Changes to a minibinder against a PTS EIIA type-2 domain

The target is the PTS EIIA type-2 domain-containing protein from Nitrobacter vulgaris.

Target sequence: MQLADYLSEENTLVDVQASTKTDLLSNLCARAAVAASSDEKTVSCEILKREGLGSTGVGGGVAIPHARIPGLKSAFGVLARLQKPIDFEAIDGEPVDIVFLLLLPTATSGEHLNVLAAVARRLRNAEALQALRQAQDGAAFHSAMVA

Starting binder: DKAKKYKKIAKKFIKENKDELKPIIKEFEKEDDEESEYYLLLIIGMPLRDTLPDEEFKEIYKKFRKEIKNN

Predicted complex (target, then binder):
């Protein structure tokens, strides 16, 4: 599995500004909807609904908000590093500065579980996180995620 | 008590789907730390939502997270 298949460089965002979890997710959903040619209301509604059922902040400053999106044909990712970490109700109580928004098709398949697992595994890697946080531009940031 | 029940549901789901989930679980167990439970909860949460009403999922997910955080 190659993360580059689901995350293009133009959808990696450094120094993102957001004051709250809801503002961040709304902004990322708007960008993801344009990039994935999906309806913005649908994307934001599904993402916020899933996140409201239980935070995707998995600890270590990382969150992986995700949802199944009607009409989406393939998994689609947007990766962001926040300028200032924000409260994300993460499981370890720490603020979040690395957010991977993952949009998934509604068709049930093991492939979508594997994509989520691959994203989670990469973001759990301490060396990858260090490189993500030290990246000076979008190209370095993207390379750190997909390598 | 409810948190204990919900942890049992997650374990049962993993057991009933072990062929599909086993490679993923093995990958995260390599580290053998408590953070593995955080990631496993996230990952199994996707198919759990597919099988549960939203209100039941929310209660289970919230209680399970509290149990992991306190341990």
């Amino acid at each position: 599995m190659q993360l580059a298949d689901y995350l293009s460089e133009e959808n990696t965002l450094v120094d993102v500004q957001a004051s709250t979890k809801t503002d961040l997710l709304s902004n990322l959903c708007a960008r993801a909807a344009v990039a994935a040619s999906s309806d913005e209301k649908t994307v934001s509604c599904e993402i916020l609904k899933r996140e409201g059922l239980g935070s995707t902040g998995v600890g270590g400053g990382v969150a992986i908000p995700h949802a199944r999106i009607p009409g989406l044909k393939s998994a689609f990712g947007v990766l962001a590093r926040l300028q200032k970490p924000i409260d994300f109700e993460a499981i370890d109580g720490e603020p979040v500065d690395i957010v991977f928004l993952l949009l998934l098709p509604t068709a049930t398949s093991g492939e979508h579980l594997n994509v989520l697992a691959a994203v989670a595994r990469r973001l759990r890697n301490a060396e990858a996180l260090q490189a993500l946080r030290q990246a000076q531009d979008g190209a370095a940031f993207h390379s750190a995620m997909v390598a | 008590d409810k948190a204990k029940k919900y942890k049992k549901i997650a374990k049962k789901f993993i057991k009933e789907n072990k062929d599909e989930l086993k490679p993923i679980i093995k990958e995260f167990e390599k580290e053998d730390d408590e953070e593995s439970e955080y990631y496993l909860l996230l990952i199994i949460g996707m198919p759990l939502r597919d099988t549960l009403p939203d209100e039941e999922f929310k209660e289970i997910y919230k209680k399970f997270r509290k149990e992991i955080k306190n341990n």

Every structure and binding outcome here is a computed prediction, not a measurement.

(1) The p.Phe28Tyr and p.Leu42Phe variant's engagement with the target likely fades sharply relative to the parent, the best binder so far. Binder Phe28 in helix 1 rests against target Arg124, and Leu42 in helix 2 nestles among target Thr56, Val58, Ile64 and His66. A ring may crowd that hollow, but the variant cannot be placed reliably. The parent stays.

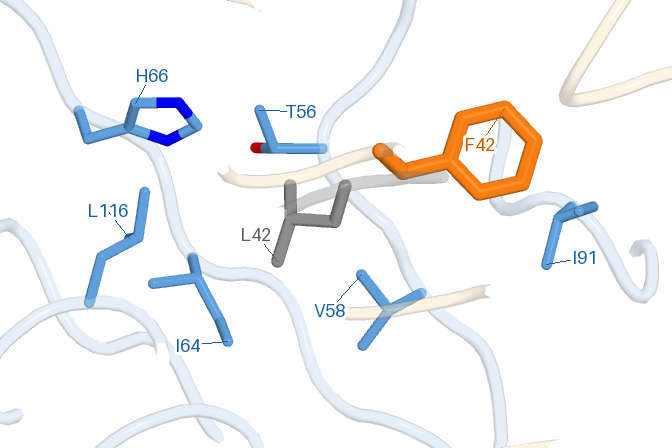
The p.Leu42Phe change near target Thr56, Val58, Ile64 and His66, with the old side chain gray, the new one orange and target residues blue. In every panel, a dashed line is a polar contact in that particular model; only those that persist from model to model count as bonds in the text.

(2) Following p.Tyr39Val and p.Met46Ala, both in helix 2, the complex shows improved predicted binding. Binder Val39 keeps tyrosine's contact with target Val58 but gives up Ala120 and Arg124. Ala46 only grazes the area around target Leu104 and Leu116 where methionine lay. Meanwhile binder Glu35 gains a salt bridge to target Arg124, and Tyr38 a hydrogen bond to the target's Ser55 backbone. Less bulk may let the helix settle better. This variant becomes the parent.

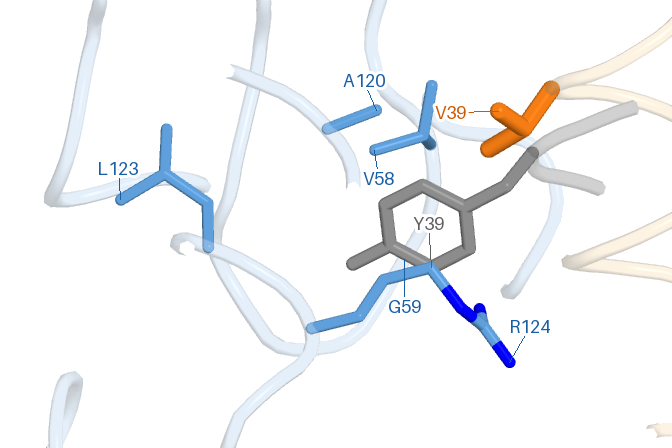
The p.Tyr39Val change near target Val58, Ala120 and Arg124.

(3) The p.Ser36Gly and p.Arg65Lys mutant should bind much less avidly than the parent. In helix 2, binder Ser36 brushes target Arg124; in helix 3, Arg65 hydrogen-bonds to the target's Glu89 backbone and leans on its Ile91. Neither replacement holds a lasting contact, and binder Glu31 and Glu35 lose their salt bridges to Arg124. Both changes are dropped.

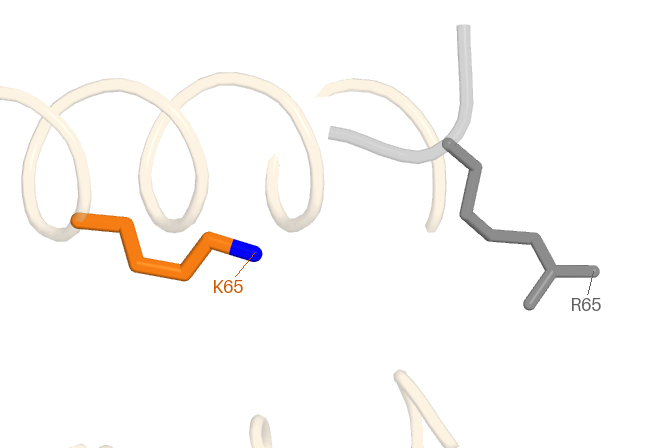
The p.Arg65Lys change, with the old binder overlaid on the new pose and no target residue close enough to draw.

(4) With p.Glu31Leu and p.Tyr61Gln, engagement likely weakens greatly. Leucine cannot form the salt bridge from binder Glu31, in helix 1, to target Arg124. Glutamine lacks the ring that Tyr61, in helix 3, lays across target Arg50, Leu53 and Gly54. Either loss could matter, but no dependable pose emerges, and the parent remains.

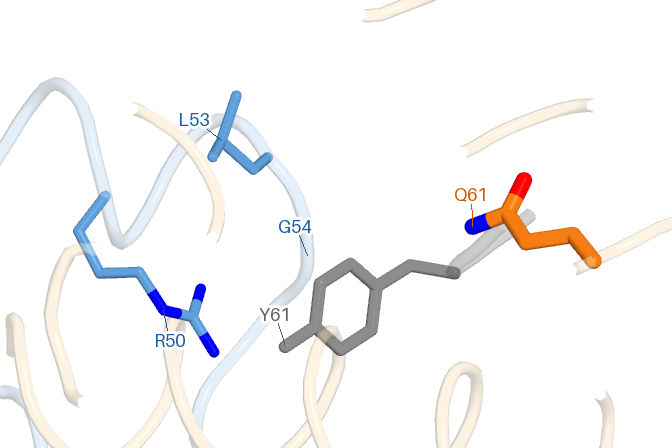
The p.Tyr61Gln change, overlaid on the parent's pose near target Arg50, Leu53 and Gly54.

(5) Following p.Glu31Leu and p.Arg65Lys, the complex shows severely impaired predicted binding. The binder adopts a different pose, in which Lys65 still reaches target Glu89 and Ile91 while Leu31 finds no stable partner. That casts suspicion on the lost acid, without isolating it. Neither change is kept.

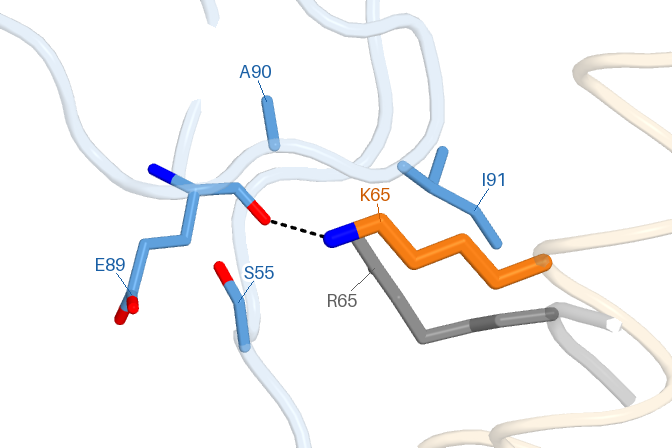
The p.Arg65Lys change near target Glu89 and Ile91.

(6) The p.Ile24Gln and p.Ile68Val mutant should bind far less avidly than the parent. Binder Ile24 in helix 1 touches target Leu113 and Ala117, whereas glutamine keeps only Ala117. In helix 3, Val68 still meets target Ile91. The binder shifts and its Glu31 parts from target Arg124, perhaps because a polar amide suits the Leu113 surface poorly. The parent stands.

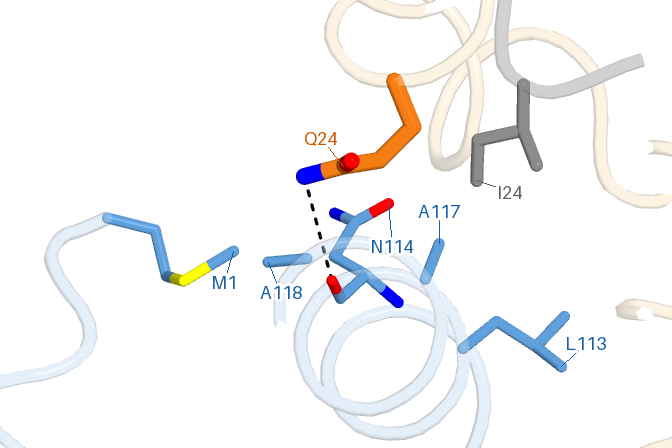
The p.Ile24Gln change near target Leu113, Asn114 and Ala117.

(7) The p.Tyr38Asp and p.Asp54Trp variant's engagement likely falls steeply. Binder Tyr38 in helix 2 covers target Val58 and Ile91 and hydrogen-bonds to the Ser55 backbone, a job for which short, charged aspartate seems ill suited. Tryptophan adds bulk where Asp54 in helix 3 meets target Leu53. The variant's placement is too uncertain to separate these effects, and it is discarded.

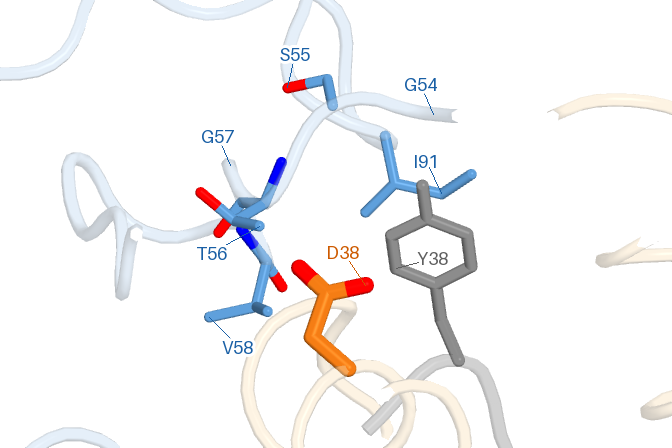
The p.Tyr38Asp change, overlaid on the parent's pose near target Ser55, Val58 and Ile91.

(8) Following p.Phe13Val and p.Glu20Lys, both in helix 1, predicted binding is heavily impaired. Binder Phe13 touches target Leu113, and Glu20 touches target Gly110. The variant docks differently, with neither replacement in sustained contact. Lost bulk or reversed charge could be responsible. The parent is retained.

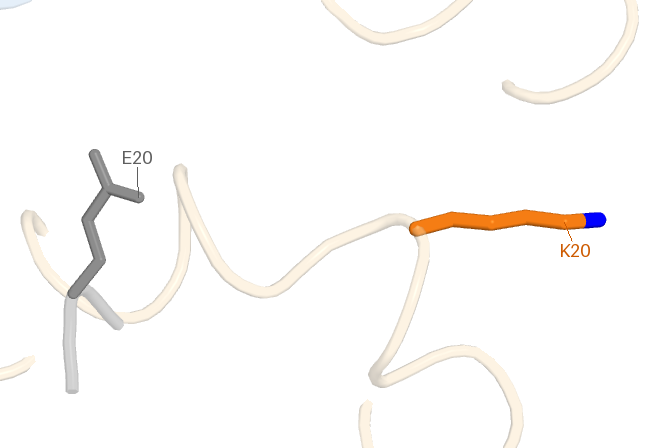
The p.Glu20Lys change, with the old binder overlaid on the new pose and no target residue close enough to draw.

(9) The p.Val39Leu and p.Pro47Met mutant should bind less avidly than the parent. In helix 2, binder Leu39 reaches beyond target Val58 to Ala120 and Arg124, as tyrosine did, while Met47 preserves proline's contact with target Leu113. Added contact is thus no guarantee of a better prediction, and this helix face may prefer small residues. Neither change carries forward.

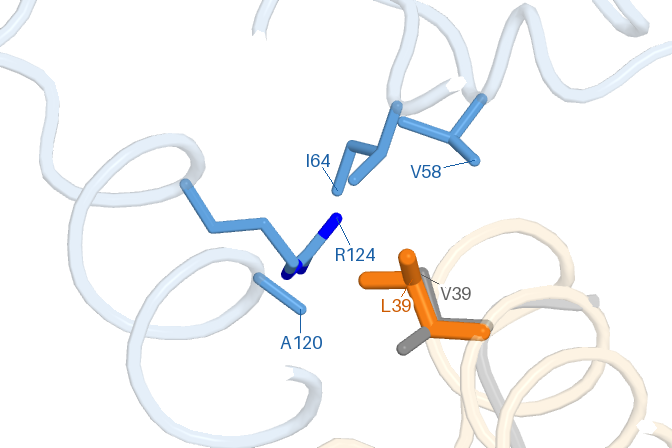
The p.Val39Leu change near target Val58, Ala120 and Arg124.

(10) With p.Ile43Met and p.Asp50Gln, engagement likely fades drastically. Binder Ile43 in helix 2 fits against target Leu116 and Ala117, and Asp50 in the following loop forms a salt bridge with target Arg68. Methionine is more flexible and glutamine uncharged, so both interactions could suffer, though no trustworthy pose shows how. The parent stays.

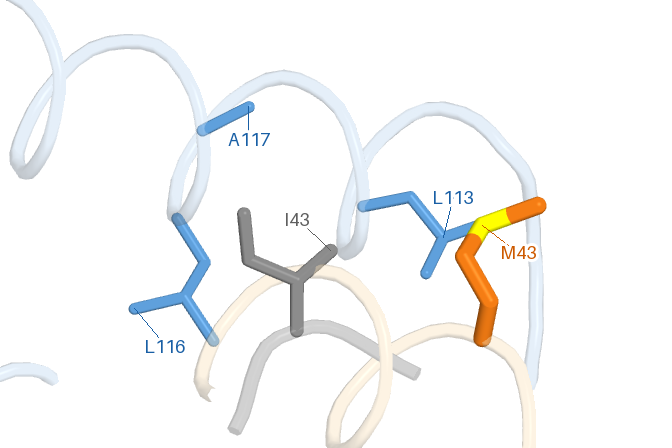
The p.Ile43Met change, overlaid on the parent's pose near target Leu113, Leu116 and Ala117.

(11) Following p.Asp1Gly and p.Pro47Gly, the complex shows greatly improved predicted binding. Binder position 1 has no persistent target contact either way. Pro47 presses on target Leu113, while glycine only skims it and Arg68. The neighboring binder Ala46 gains a backbone hydrogen bond to Arg68, and binder Phe28 and Val39 reach target Ala117 and Ala120, respectively. Removing proline's ring plausibly lets helix 2 seat more closely, although neither change is tested alone. This variant becomes the parent.

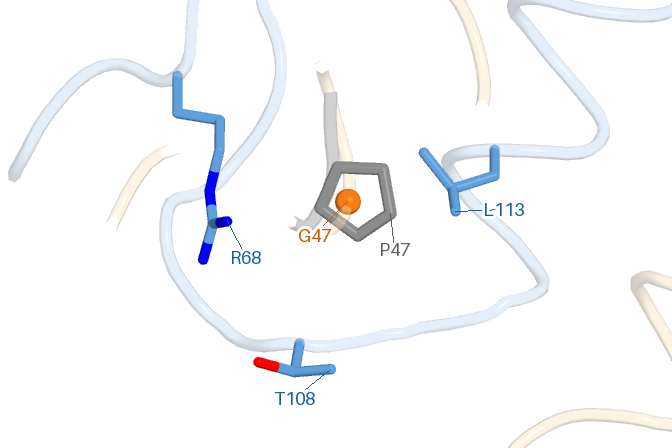
The p.Pro47Gly change near target Arg68, Thr108 and Leu113.

(12) The p.Glu35Asp and p.Asp54Tyr mutant should bind much less avidly than the new parent. Binder Glu35 in helix 2 lies against target Ile91 and pairs with Arg124, despite the like-charged Asp92 nearby. Aspartate, one carbon shorter, seems unable to span the gap. Binder Tyr54 meets target Lys49 instead of Leu53, and Arg65 loses its hydrogen bond to target Glu89. Both changes are dropped.

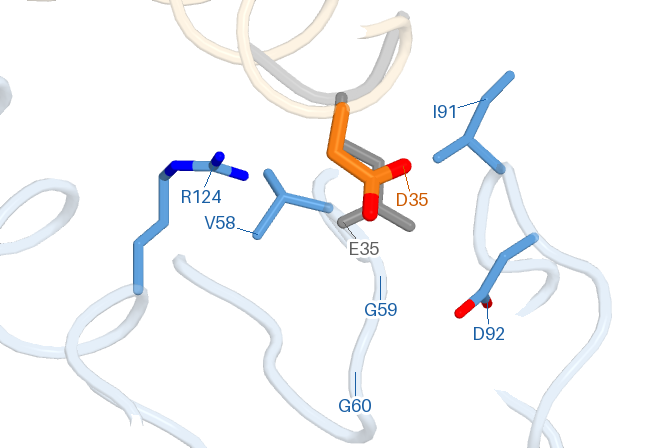
The p.Glu35Asp change near target Ile91, Asp92 and Arg124.

(13) The p.Glu31Leu and p.Arg49Gln variant's engagement likely weakens sharply. Binder Leu31 trades the salt bridge with target Arg124 for glancing contact around Asn114. In helix 2, Gln49 removes a positive charge near target Lys49 but also loses arginine's packing against target Leu53 and Arg68. Any relief from repulsion appears outweighed, and the parent remains.

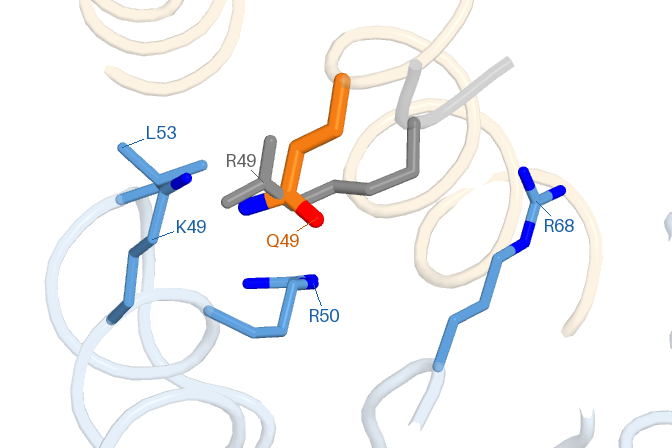
The p.Arg49Gln change near target Lys49, Leu53 and Arg68.

(14) Following p.Glu31Leu and p.Arg65Lys, now on the current parent, predicted binding is severely impaired. Binder Lys65 preserves arginine's contacts with target Glu89 and Ile91, but Leu31 leaves target Arg124 and merely brushes Asn114 and Ala117. The pose moves, and binder Phe13, Glu20 and Ile24 all lose contacts, suggesting that Glu31 helps position helix 1. Neither change is kept.

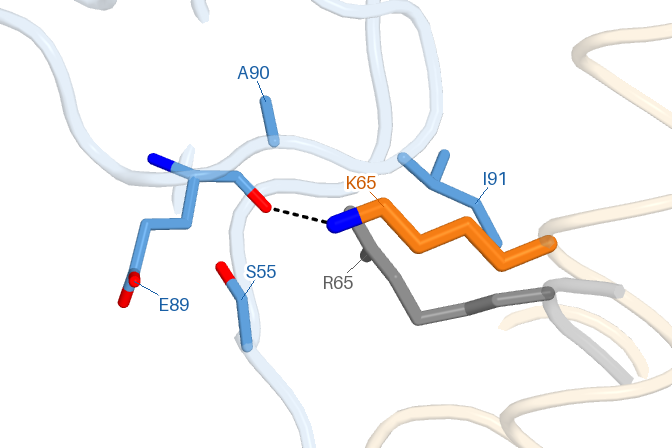
The p.Arg65Lys change near target Ser55, Glu89 and Ile91.

(15) The p.Glu31Trp and p.Asp33Tyr mutant should bind far less avidly than the parent. Binder Glu31 and the adjoining loop's Asp33 both form salt bridges with target Arg124. In a displaced pose, Trp31 lies on target Leu113 and Asn114, and Tyr33 on Ala117. Aromatic packing apparently cannot make up for the charge pairing and the helix 1 contacts lost. The parent stands.

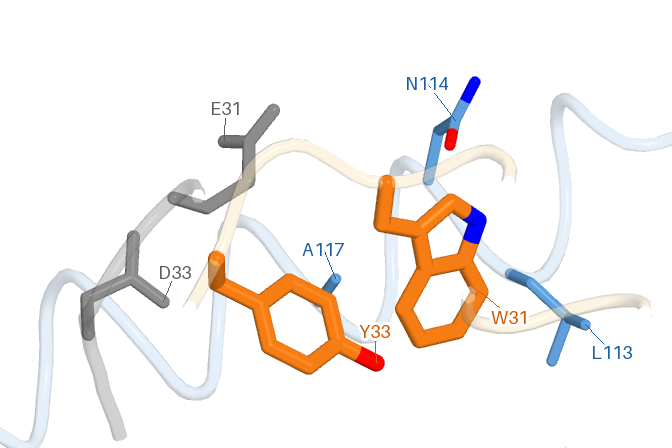
The p.Glu31Trp and p.Asp33Tyr changes near target Leu113, Asn114 and Ala117, with the old binder overlaid on the new pose.

(16) With p.Ser36Gly and p.Arg65Lys on the current parent, engagement likely remains about steady. Binder Gly36 grazes target Arg124 as serine does, and Lys65 holds target Glu89 and Ile91. Binder Glu31 and Glu35 lose their salt bridges to Arg124, so those pairings are not always essential; binder Asp33 may compensate. Compared with variant 3, this suggests that a change's effect depends on its parent. The parent is retained.

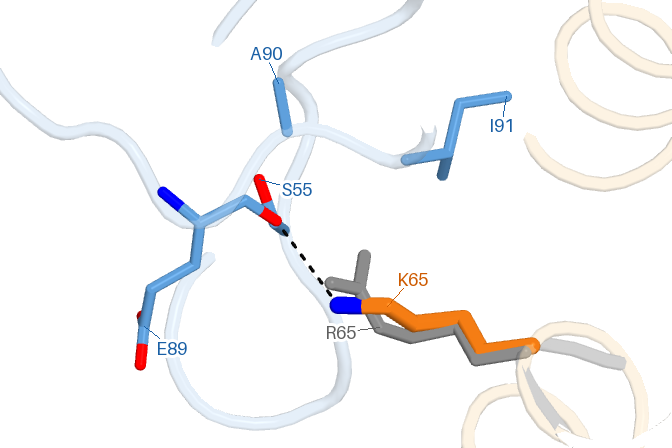
The p.Arg65Lys change near target Glu89, Ala90 and Ile91.

(17) Following p.Ile24Gln and p.Gly45Ile, the complex shows heavily impaired predicted binding. Binder Gln24 keeps target Ala117 but loses Asn114, while position 45 in helix 2 makes no regular target contact with either residue. The binder slides, and its Phe28 leaves target Ala117, Ala120 and Arg121. As in variant 6, glutamine may seat helix 1 poorly, though Ile45 could disturb the binder's own packing. Both changes are dropped.

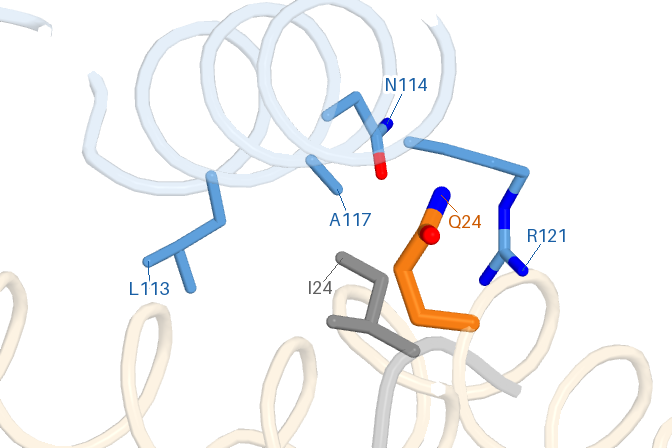
The p.Ile24Gln change near target Asn114, Ala117 and Arg121.

(18) The p.Tyr61Gln and p.Ile68Val mutant should bind less avidly than the parent. Binder Gln61 retains only target Gly54, losing tyrosine's hydrogen bond to Arg50 and its cover over Arg50 and Leu53. Binder Val68 still touches target Ile91, so the missing ring is the likelier cause. The parent stays.

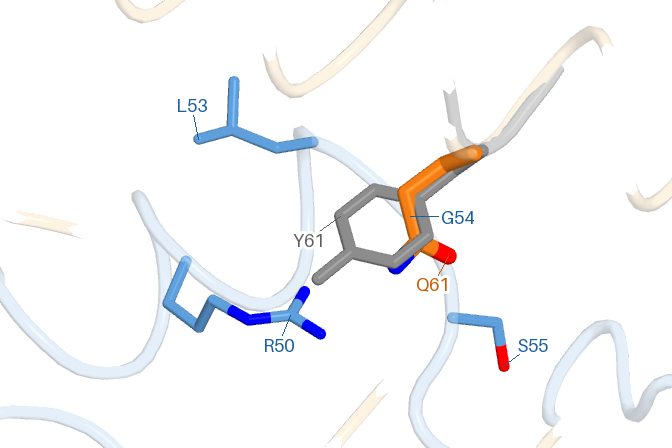
The p.Tyr61Gln change near target Arg50, Leu53 and Gly54.

(19) The p.Glu20Asp and p.Tyr61Arg variant's engagement likely drops steeply. Binder Asp20 stays on target Gly110 and adds hydrogen bonds to Asn114 and the Glu111 backbone. Arg61 bonds to the target's Glu89 backbone but abandons Arg50 and Leu53, and binder Arg65 slips off target Ile91. The new hydrogen bonds apparently do not repay the lost packing. Neither change is kept.

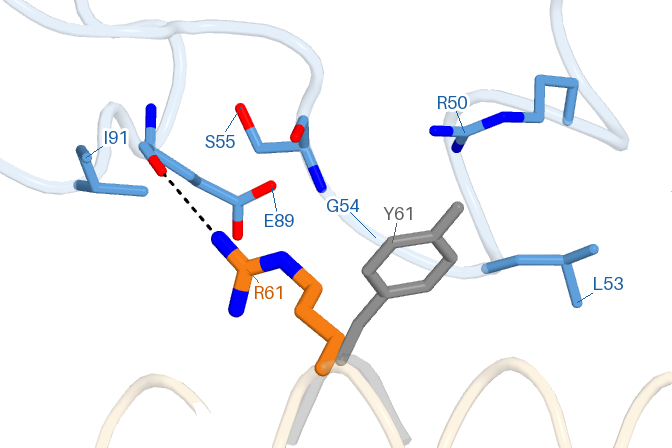
The p.Tyr61Arg change near target Arg50, Leu53, Gly54 and Glu89.

The best design overall is variant 11, which carries p.Asp1Gly, p.Tyr39Val, p.Met46Ala and p.Pro47Gly. It has a confidently modelled interface and is predicted to bind far better than the starting binder.

Final binder: GKAKKYKKIAKKFIKENKDELKPIIKEFEKEDDEESEYVLLLIIGAGLRDTLPDEEFKEIYKKFRKEIKNN

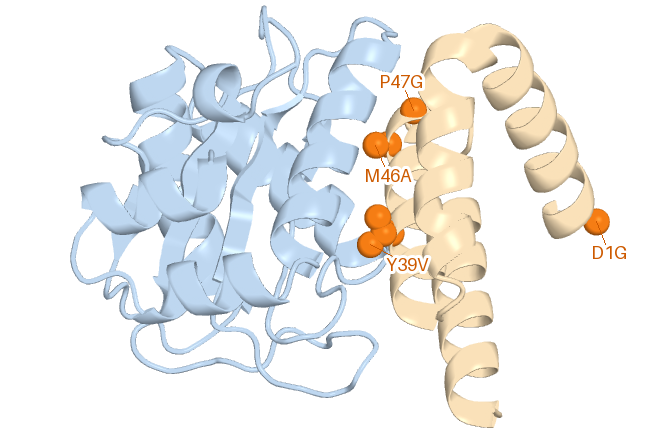
The whole final complex, with the target pale blue, the binder pale orange and the side chains that differ from the start shown as orange spheres.

Because the changes come in pairs, preferences at single positions are inferences. The predictions favor small residues at binder positions 39, 46 and 47, where helix 2 approaches target Val58, Arg68 and Leu113. Around them, they favor keeping nonpolar Phe13, Ile24, Phe28 and Ile43 against the target helix spanning Leu113 to Arg121, and Leu42 against target Thr56 and His66. Binder Tyr38 and Tyr61 each offer a ring and a hydrogen bond, the first by target Ser55, Val58 and Ile91, the second by target Arg50 and Leu53.

The target's arginines appear to want acids: binder Glu27 for Arg121, Asp50 for Arg68, and Glu31, Asp33 and Glu35 for Arg124. Binder position 65 can reach target Glu89 with arginine or, in the final design, lysine. The predictions argue against adding bulk to the contact face of helix 2, putting hydrophobic residues at 31 or glutamine at 24, shortening Glu35, and giving up either of those tyrosines.